A tryptophan, set in a strand with a lysine and a leucine following it, is the most distinctive residue of this site on a DUF1922 domain-containing protein from Methanomicrobiaceae. The binder is a 121-residue nanobody.

Target sequence: MYRVIRCPGCQTFTYVDPYQHWKLCHICGEVIDASRAPVYLEVLNHRDADDLICRLESFLNDVGREDLDEDEKSKLRSEYTRWVRSRMT

Starting nanobody: QVQLVESGGGLVQAGGSLRLSCAASGYTFRIVIMGWFRQAPGKEREGVAAMSLLNGKTLYADSVKGRFTISRDKGKNTVYLQMDSLKPEDTATYYCAAQTEILGNLEETHWGQGTQVTVSS

Computed backbone of the complex, before any changes:
Amino acid sequence: MYRVIRCPGCQTFTYVDPYQHWKLCHICGEVIDASRAPVYLEVLNHRDADDLICRLESFLNDVGREDLDEDEKSKLRSEYTRWVRSRMT
Amino acid sequence: QVQLVESGGGLVQAGGSLRLSCAASGYTFRIVIMGWFRQAPGKEREGVAAMSLLNGKTLYADSVKGRFTISRDKGKNTVYLQMDSLKPEDTATYYCAAQTEILGNLEETHWGQGTQVTVSS
């Protein structure tokens, strides 16, 4: 599973693949410990990660917010899981 | 094929120091991060220290901050880990690791064979 995370230095969204141990932040240049970064969402592939990041950034920018709340994060994770199941059937 | 050769491990008394080195060769794409992981028997592998070879920024595990220092040779893909004030809990196999970059895409982490560090009480 790919893991969507936030950079601890600048809070930009990024992702790491299943085997990646470090991530170099493309915005601020921080070295991120991928094994300890809080997971925002797990996704099947990098295309899903790119699409979700784009949608998250667009939404947060449009509403002038820095992050989702915990209920919104939980809903996002559930919606992704349902969407994945609908493709597999 | 990236090859990483670690050296400098050994047995040392608590409070002592060791310096690990790691030299990278055989890479076709630039190495962007080098650093160290460690694994003690029965424990999961954990990150110790890392350095961006692009901008020099570093990352340390909380357990080693102030005691361990990562550094590099200018113009070479060689990194060092200076380990001071060693404790018995630092006993582990230390693995050098390197991450390459291709056209902005992430590559897998490449691993060395590991070098043993044993800190006696």

Every structure and binding effect described here is computed rather than measured. Residues are numbered sequentially along each chain, not by an antibody scheme. Each trial alters the incumbent, the best design so far.

## Trial 1: Positions 103 to 105

Against the target, the p.Leu103Lys/p.Gly104Lys/p.Asn105Asp variant is predicted to perform far better than the start, which has no reliable binding mode. In the binder's CDR3 loop, Asp105 makes backbone hydrogen bonds to target Tyr15 and Lys23, a salt bridge to Lys23 and a hydrogen bond to His26. Lys104 rests against target His26, and Lys103 grazes target His46. All three swaps carry forward and share the credit.

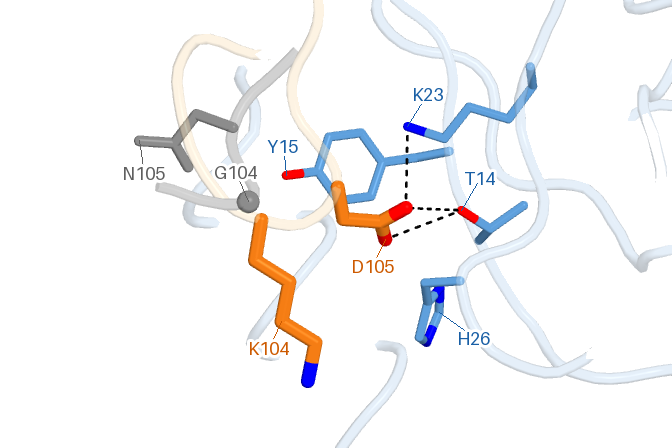
The p.Gly104Lys/p.Asn105Asp swaps (old side chains gray, new orange) beside target Thr14, Tyr15, Lys23 and His26 (blue), with the old binder superposed on the new pose. Only one of the repeated predictions is pictured each time, with dashes for its possible hydrogen bonds; the text counts only contacts that most of the models share.

## Trial 2: An aromatic in CDR1

For the p.Phe29Tyr variant, we'd expect binding to be stronger than the incumbent's. Neither ring touches the target consistently, so the contacts do not explain the gain. Tyr29 is kept.

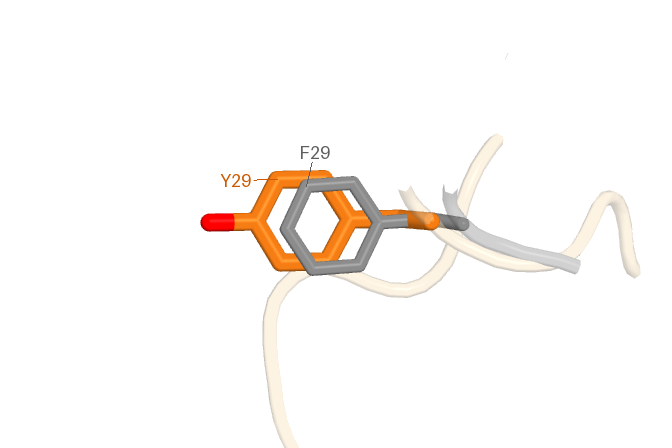
The p.Phe29Tyr swap, with no target residue near enough to draw.

## Trial 3: Swaps in all three loops

With p.Val32Gly/p.Ala50Val/p.Leu59Phe/p.Leu106Ala, predicted affinity falls sharply. In the incumbent, Val32 grazes target Leu24, Ala50 meets target Trp22, Leu59 covers target Val31 and Asp33, and Leu106 lies against target His46. Resizing all four may spoil the fit, since the variant cannot be placed reliably. It is discarded.

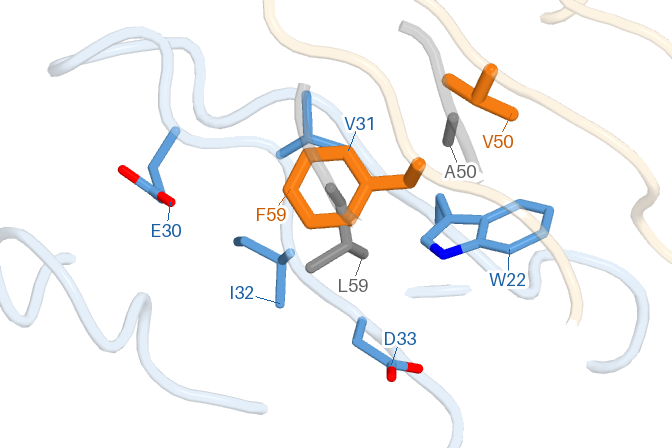
The p.Ala50Val/p.Leu59Phe swaps with target Trp22 and Glu30 through Asp33.

## Trial 4: Positions 59, 105 and 106

The modelled interaction of the p.Leu59Met/p.Asp105His/p.Leu106Gln variant loses much of the incumbent's strength. Met59 preserves leucine's contacts, but His105 gives up the bonds to target Lys23 and His26, and Gln106 leaves target His46. This points toward the CDR3 swaps without separating them. The incumbent stands.

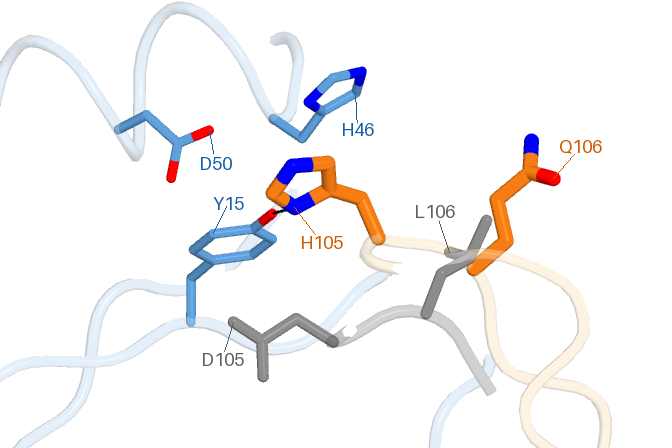
The p.Asp105His/p.Leu106Gln swaps with target Tyr15, His46 and Asp50, the old binder superposed.

## Trial 5: Positions 29, 53, 99 and 105

The p.Tyr29Asp/p.Leu53Ile/p.Gln99Thr/p.Asp105Gly combination is predicted to reduce affinity greatly. Thr99 lacks glutamine's hydrogen bonds to target Gln20 and the Trp22 backbone. Gly105 retains the backbone bonds but loses target His26. Binder positions 29 and 53 make no lasting contact before or after. Salt bridges to target Asp50 and Lys23 also disappear, and nothing is kept.

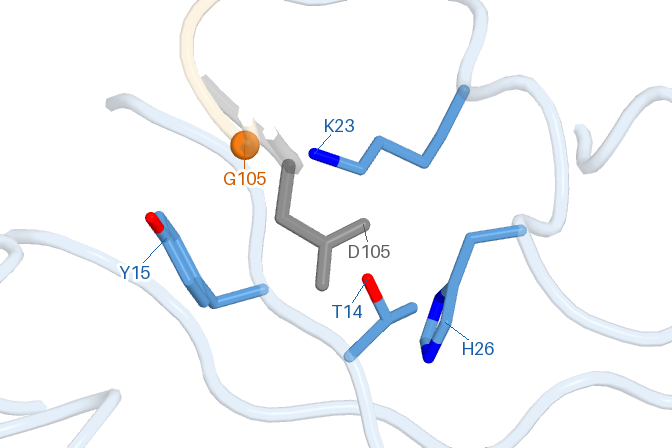
The p.Asp105Gly swap with target Thr14, Tyr15, Lys23 and His26.

## Trial 6: A longer acid

The p.Asp105Glu variant performs far worse than the incumbent in the predictions. The charge is unchanged, yet Glu105 loses aspartate's hold on target Tyr15, Lys23 and His26. One extra methylene appears to be more than this spot accommodates. Asp105 stays.

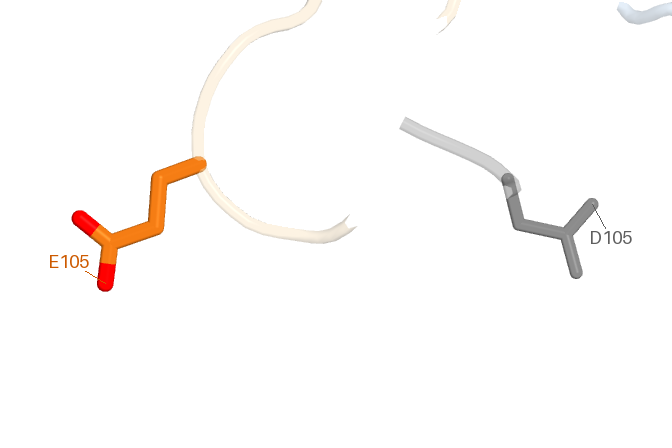
The p.Asp105Glu swap, the old binder superposed, with no target residue in drawing range.

## Trial 7: Lysine in CDR2

For p.Lys57Leu, we'd expect weaker binding than the incumbent's. Binder Lys57 forms a salt bridge with target Glu30 and a hydrogen bond to the target's Cys28 backbone. Leucine can make neither and only brushes the surface, which probably explains the loss. Lys57 stays.

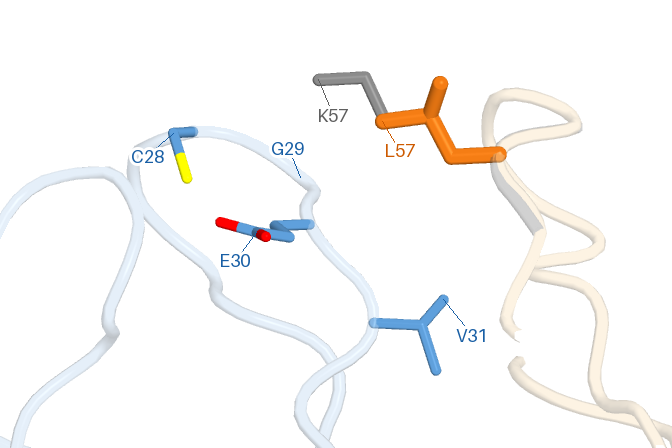
The p.Lys57Leu swap with target Cys28, Gly29, Glu30 and Val31.

## Trial 8: Glutamate in CDR3

When the binder carries p.Glu107Leu, its computed affinity falls steeply. Glu107 hydrogen-bonds to target Gln20 and pairs with the charge of target Lys23. A hydrocarbon side chain offers nothing equivalent, and no dependable pose emerges. The swap is dropped.

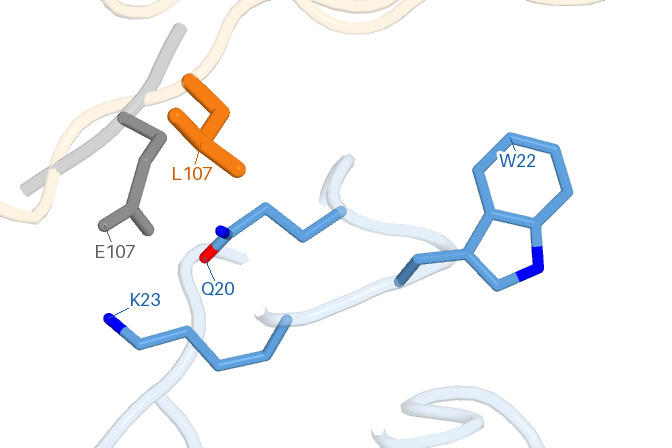
The p.Glu107Leu swap with target Gln20, Trp22 and Lys23.

## Trial 9: An isomer of leucine

The predicted interaction of the p.Leu106Ile variant is far weaker than the incumbent's. Leu106 lies against target His46, whereas isoleucine finds no stable partner, and binder Ile33 shifts from target Lys23 and Leu24 to Val31. Branching nearer the backbone may disturb how the binder sits. Leu106 stays.

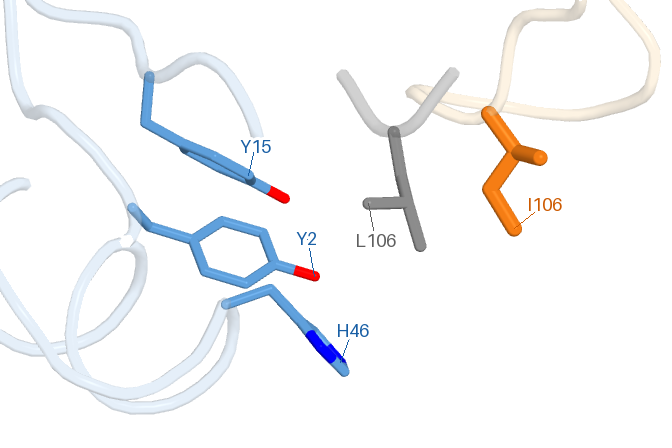
The p.Leu106Ile swap with target Tyr2, Tyr15 and His46.

## Trial 10: One base for another

Compared with the incumbent, p.Lys104Arg is predicted to reduce affinity greatly. Lys104 only grazes target Tyr15 and His26, and arginine loses even that. The wider changes may matter more: binder Lys103 parts from target Asp50, and binder Gln99 loses its bond to target Gln20. Lys104 stays.

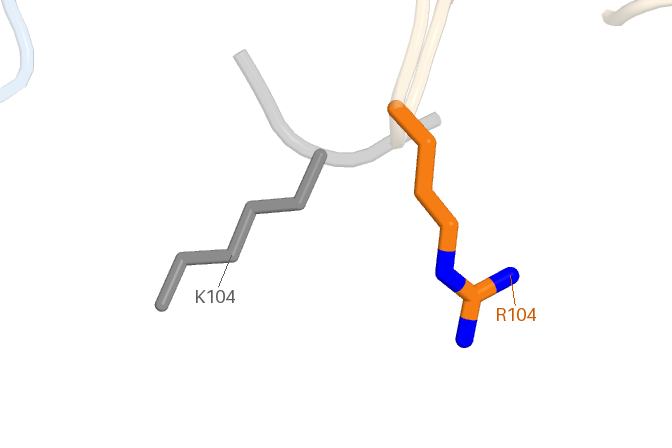
The p.Lys104Arg swap, the old binder superposed, with no target residue close enough to show.

## Trial 11: A shorter amide

Against the target, the p.Gln99Asn variant is predicted to outperform the incumbent. Asn99 keeps the hydrogen bond to the target's Trp22 backbone but not the one to Gln20. Binder Val32 now packs against target Leu24, and binder Leu106 against target Tyr15. This may outweigh the costs, which include a lost salt bridge to target Lys23 and binder Asp105 approaching the like-charged target Asp50. Asn99 carries forward.

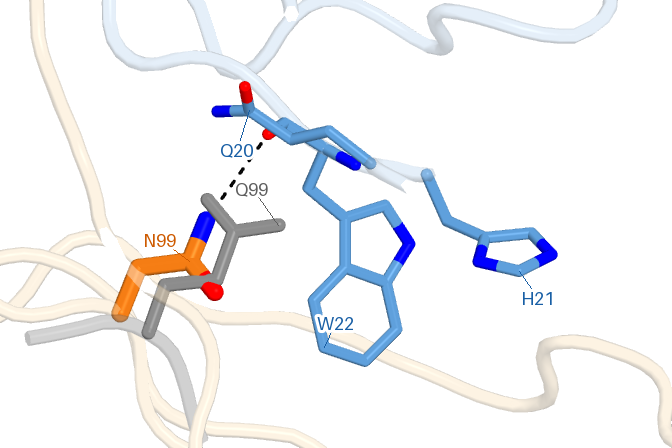
The p.Gln99Asn swap with target Gln20, His21 and Trp22.

## Trial 12: Positions 50, 99 and 105

For p.Ala50Val/p.Asn99Ser/p.Asp105Asn, we'd expect much weaker binding than the incumbent's. Val50 still meets target Trp22, and Asn105 preserves aspartate's hydrogen bonds. Ser99, however, loses the bond to the target's Trp22 backbone, and binder Lys57 loses its bond to target Cys28. Serine is a plausible cause, though not an isolated one. The incumbent stands.

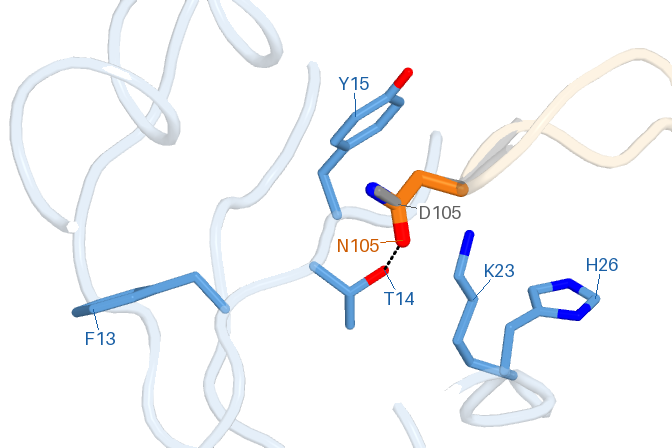
The p.Asp105Asn swap with target Phe13, Thr14, Tyr15, Lys23 and His26.

## Trial 13: A smaller hydrophobe

With p.Leu54Val, predicted affinity holds roughly steady. Either side chain rests on target Leu24. Binder Asp105 gains contacts with target Tyr15, Lys23 and His26, but to no clear net benefit, and the incumbent is retained.

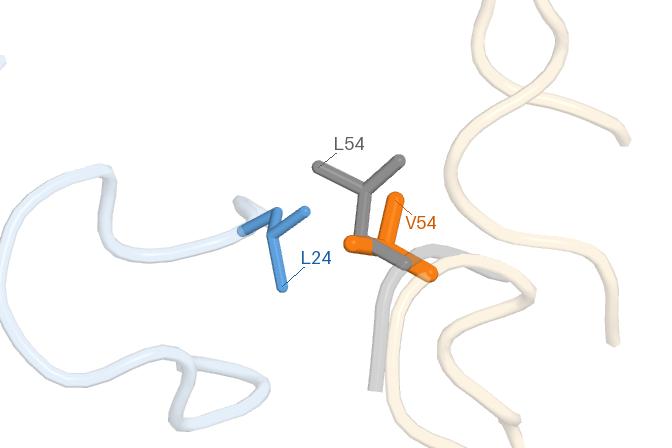
The p.Leu54Val swap with target Leu24.

## Trial 14: Serine in CDR2

The modelled interaction of the p.Ser52Arg variant loses a great deal of strength. Ser52 lightly touches target Leu24 and Val31. A long, charged arginine probably fits poorly beside these nonpolar groups, and the variant has no convincing pose. It is set aside.

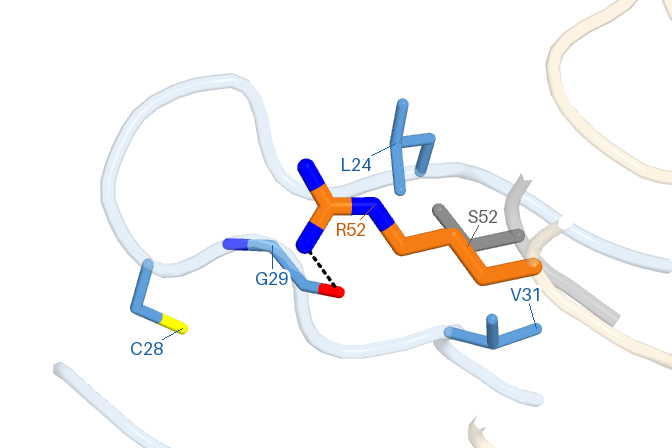
The p.Ser52Arg swap with target Leu24, Cys28, Gly29 and Val31.

## Trial 15: CDR2 with position 105

Compared with the incumbent, p.Ser52Ala/p.Leu53Ile/p.Leu54Val/p.Asp105Asn is predicted to enhance affinity. Ala52 adds a light touch on target Gly29, Ile53 remains unengaged, and Val54 keeps target Leu24. Asn105 retains the bonds to target Thr14 and Lys23, adds one to His26, and removes a negative charge near target Asp50. Relieving that repulsion may help, but no variant tests this swap alone. All four carry forward.

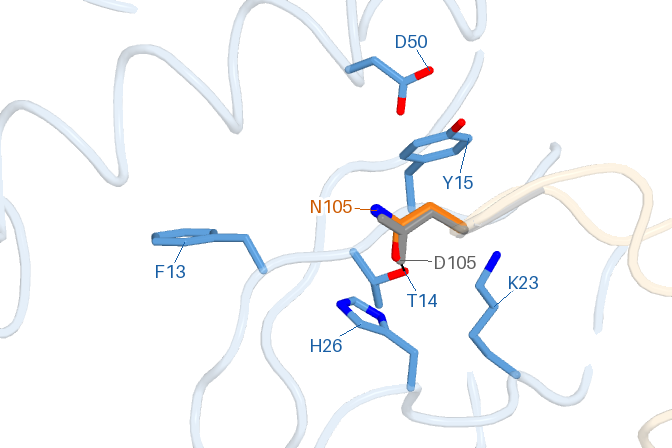
The p.Asp105Asn swap with target Thr14, Tyr15, Lys23, His26 and Asp50.

## Trial 16: CDR1 with position 107

The p.Ile33Leu/p.Met34Leu/p.Gly35Thr/p.Glu107Pro variant is predicted to perform far worse than the incumbent. Binder Ile33 spans target Trp22, Lys23 and Leu24, while binder Met34 and Gly35 skim the tryptophan. Threonine may crowd that ring, and proline cannot reproduce glutamate's hydrogen bonds to target Gln20 and the Leu24 backbone. No reliable pose remains, and the swaps are dropped.

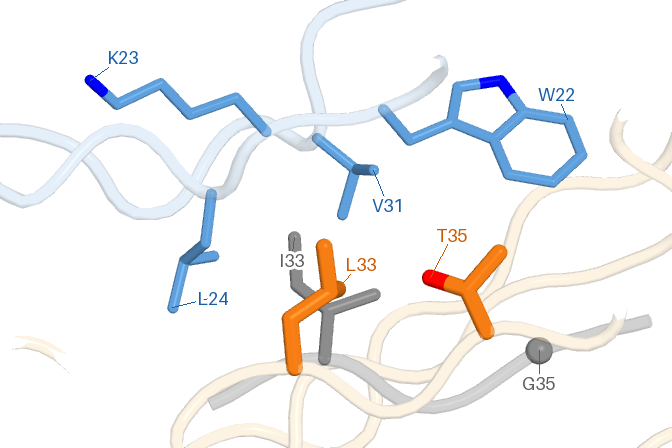
The p.Ile33Leu/p.Gly35Thr swaps with target Trp22, Lys23, Leu24 and Val31.

## Trial 17: An amide at 104

For p.Lys104Gln, we'd expect binding about on par with the incumbent's. Both side chains lie against target His26, suggesting that this contact needs no positive charge. Lys104 stays.

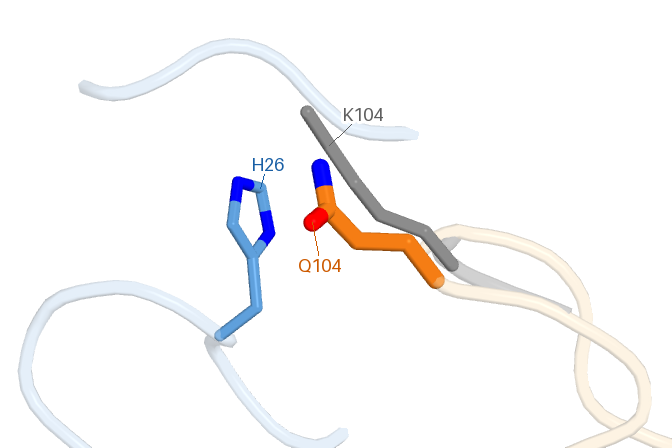
The p.Lys104Gln swap with target His26.

## Trial 18: Arginine at 104 revisited

With p.Lys104Arg on the present incumbent, computed affinity is little changed. Arginine keeps lysine's packing on target His26 and adds a hydrogen bond to it, without clear gain, so Lys104 stays. The contrast with trial 10 suggests that a swap's effect depends on the surrounding sequence.

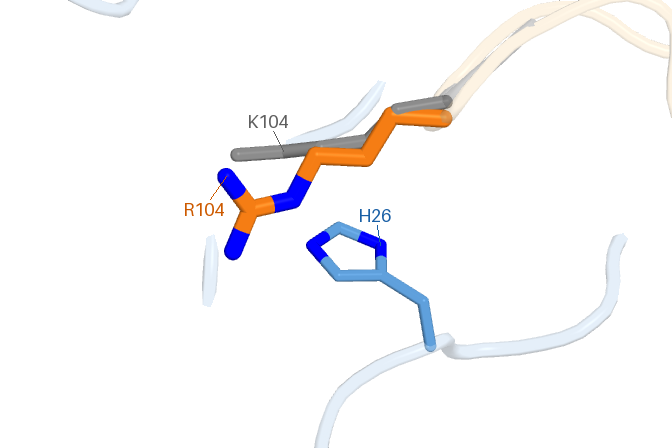
The p.Lys104Arg swap with target His26.

## The resulting design

The best design comes from trial 15 and is predicted to bind far better than the start. It carries p.Phe29Tyr/p.Ser52Ala/p.Leu53Ile/p.Leu54Val/p.Gln99Asn/p.Leu103Lys/p.Gly104Lys, with position 105 back at its original asparagine.

Final nanobody: QVQLVESGGGLVQAGGSLRLSCAASGYTYRIVIMGWFRQAPGKEREGVAAMAIVNGKTLYADSVKGRFTISRDKGKNTVYLQMDSLKPEDTATYYCAANTEIKKNLEETHWGQGTQVTVSS

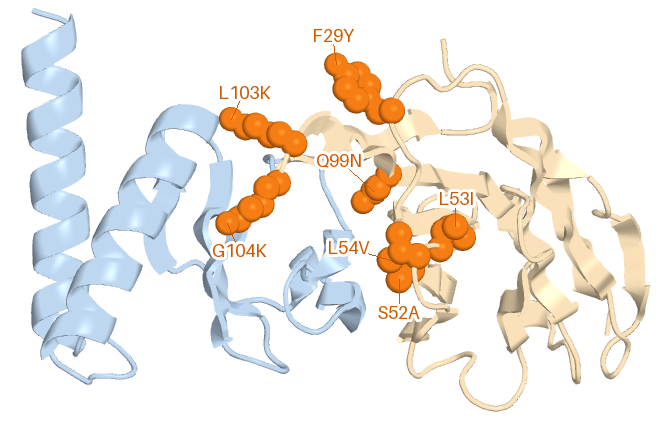
The whole final complex, with the target pale blue, the binder pale orange and side chains that differ from the start as orange spheres.

## What the target wants

The predictions favor a nonpolar cover over target Trp22 and Leu24, supplied by binder Val32, Ile33, Phe37, Ala50 and Val54, with binder Leu59 on target Val31. Around it they favor complementary charges: binder Lys57, Asp62 and Lys103 pair with target Glu30, Arg36 and Asp50, respectively.

In CDR3, the preferred residues are asparagine at 99 to bond with the target backbone, a short asparagine or aspartate at 105, leucine at 106 against target Tyr2, Tyr15 and His46, and glutamate at 107 beside target Gln20 and Lys23. Position 104 accepts lysine, glutamine or arginine in the final setting. In CDR1, tyrosine at 29 is favored for reasons the contacts do not reveal.

The predictions argue against bulky arginine at binder position 52, leucine in place of Lys57 or Glu107, and even the seemingly conservative glutamate at 105 or isoleucine at 106.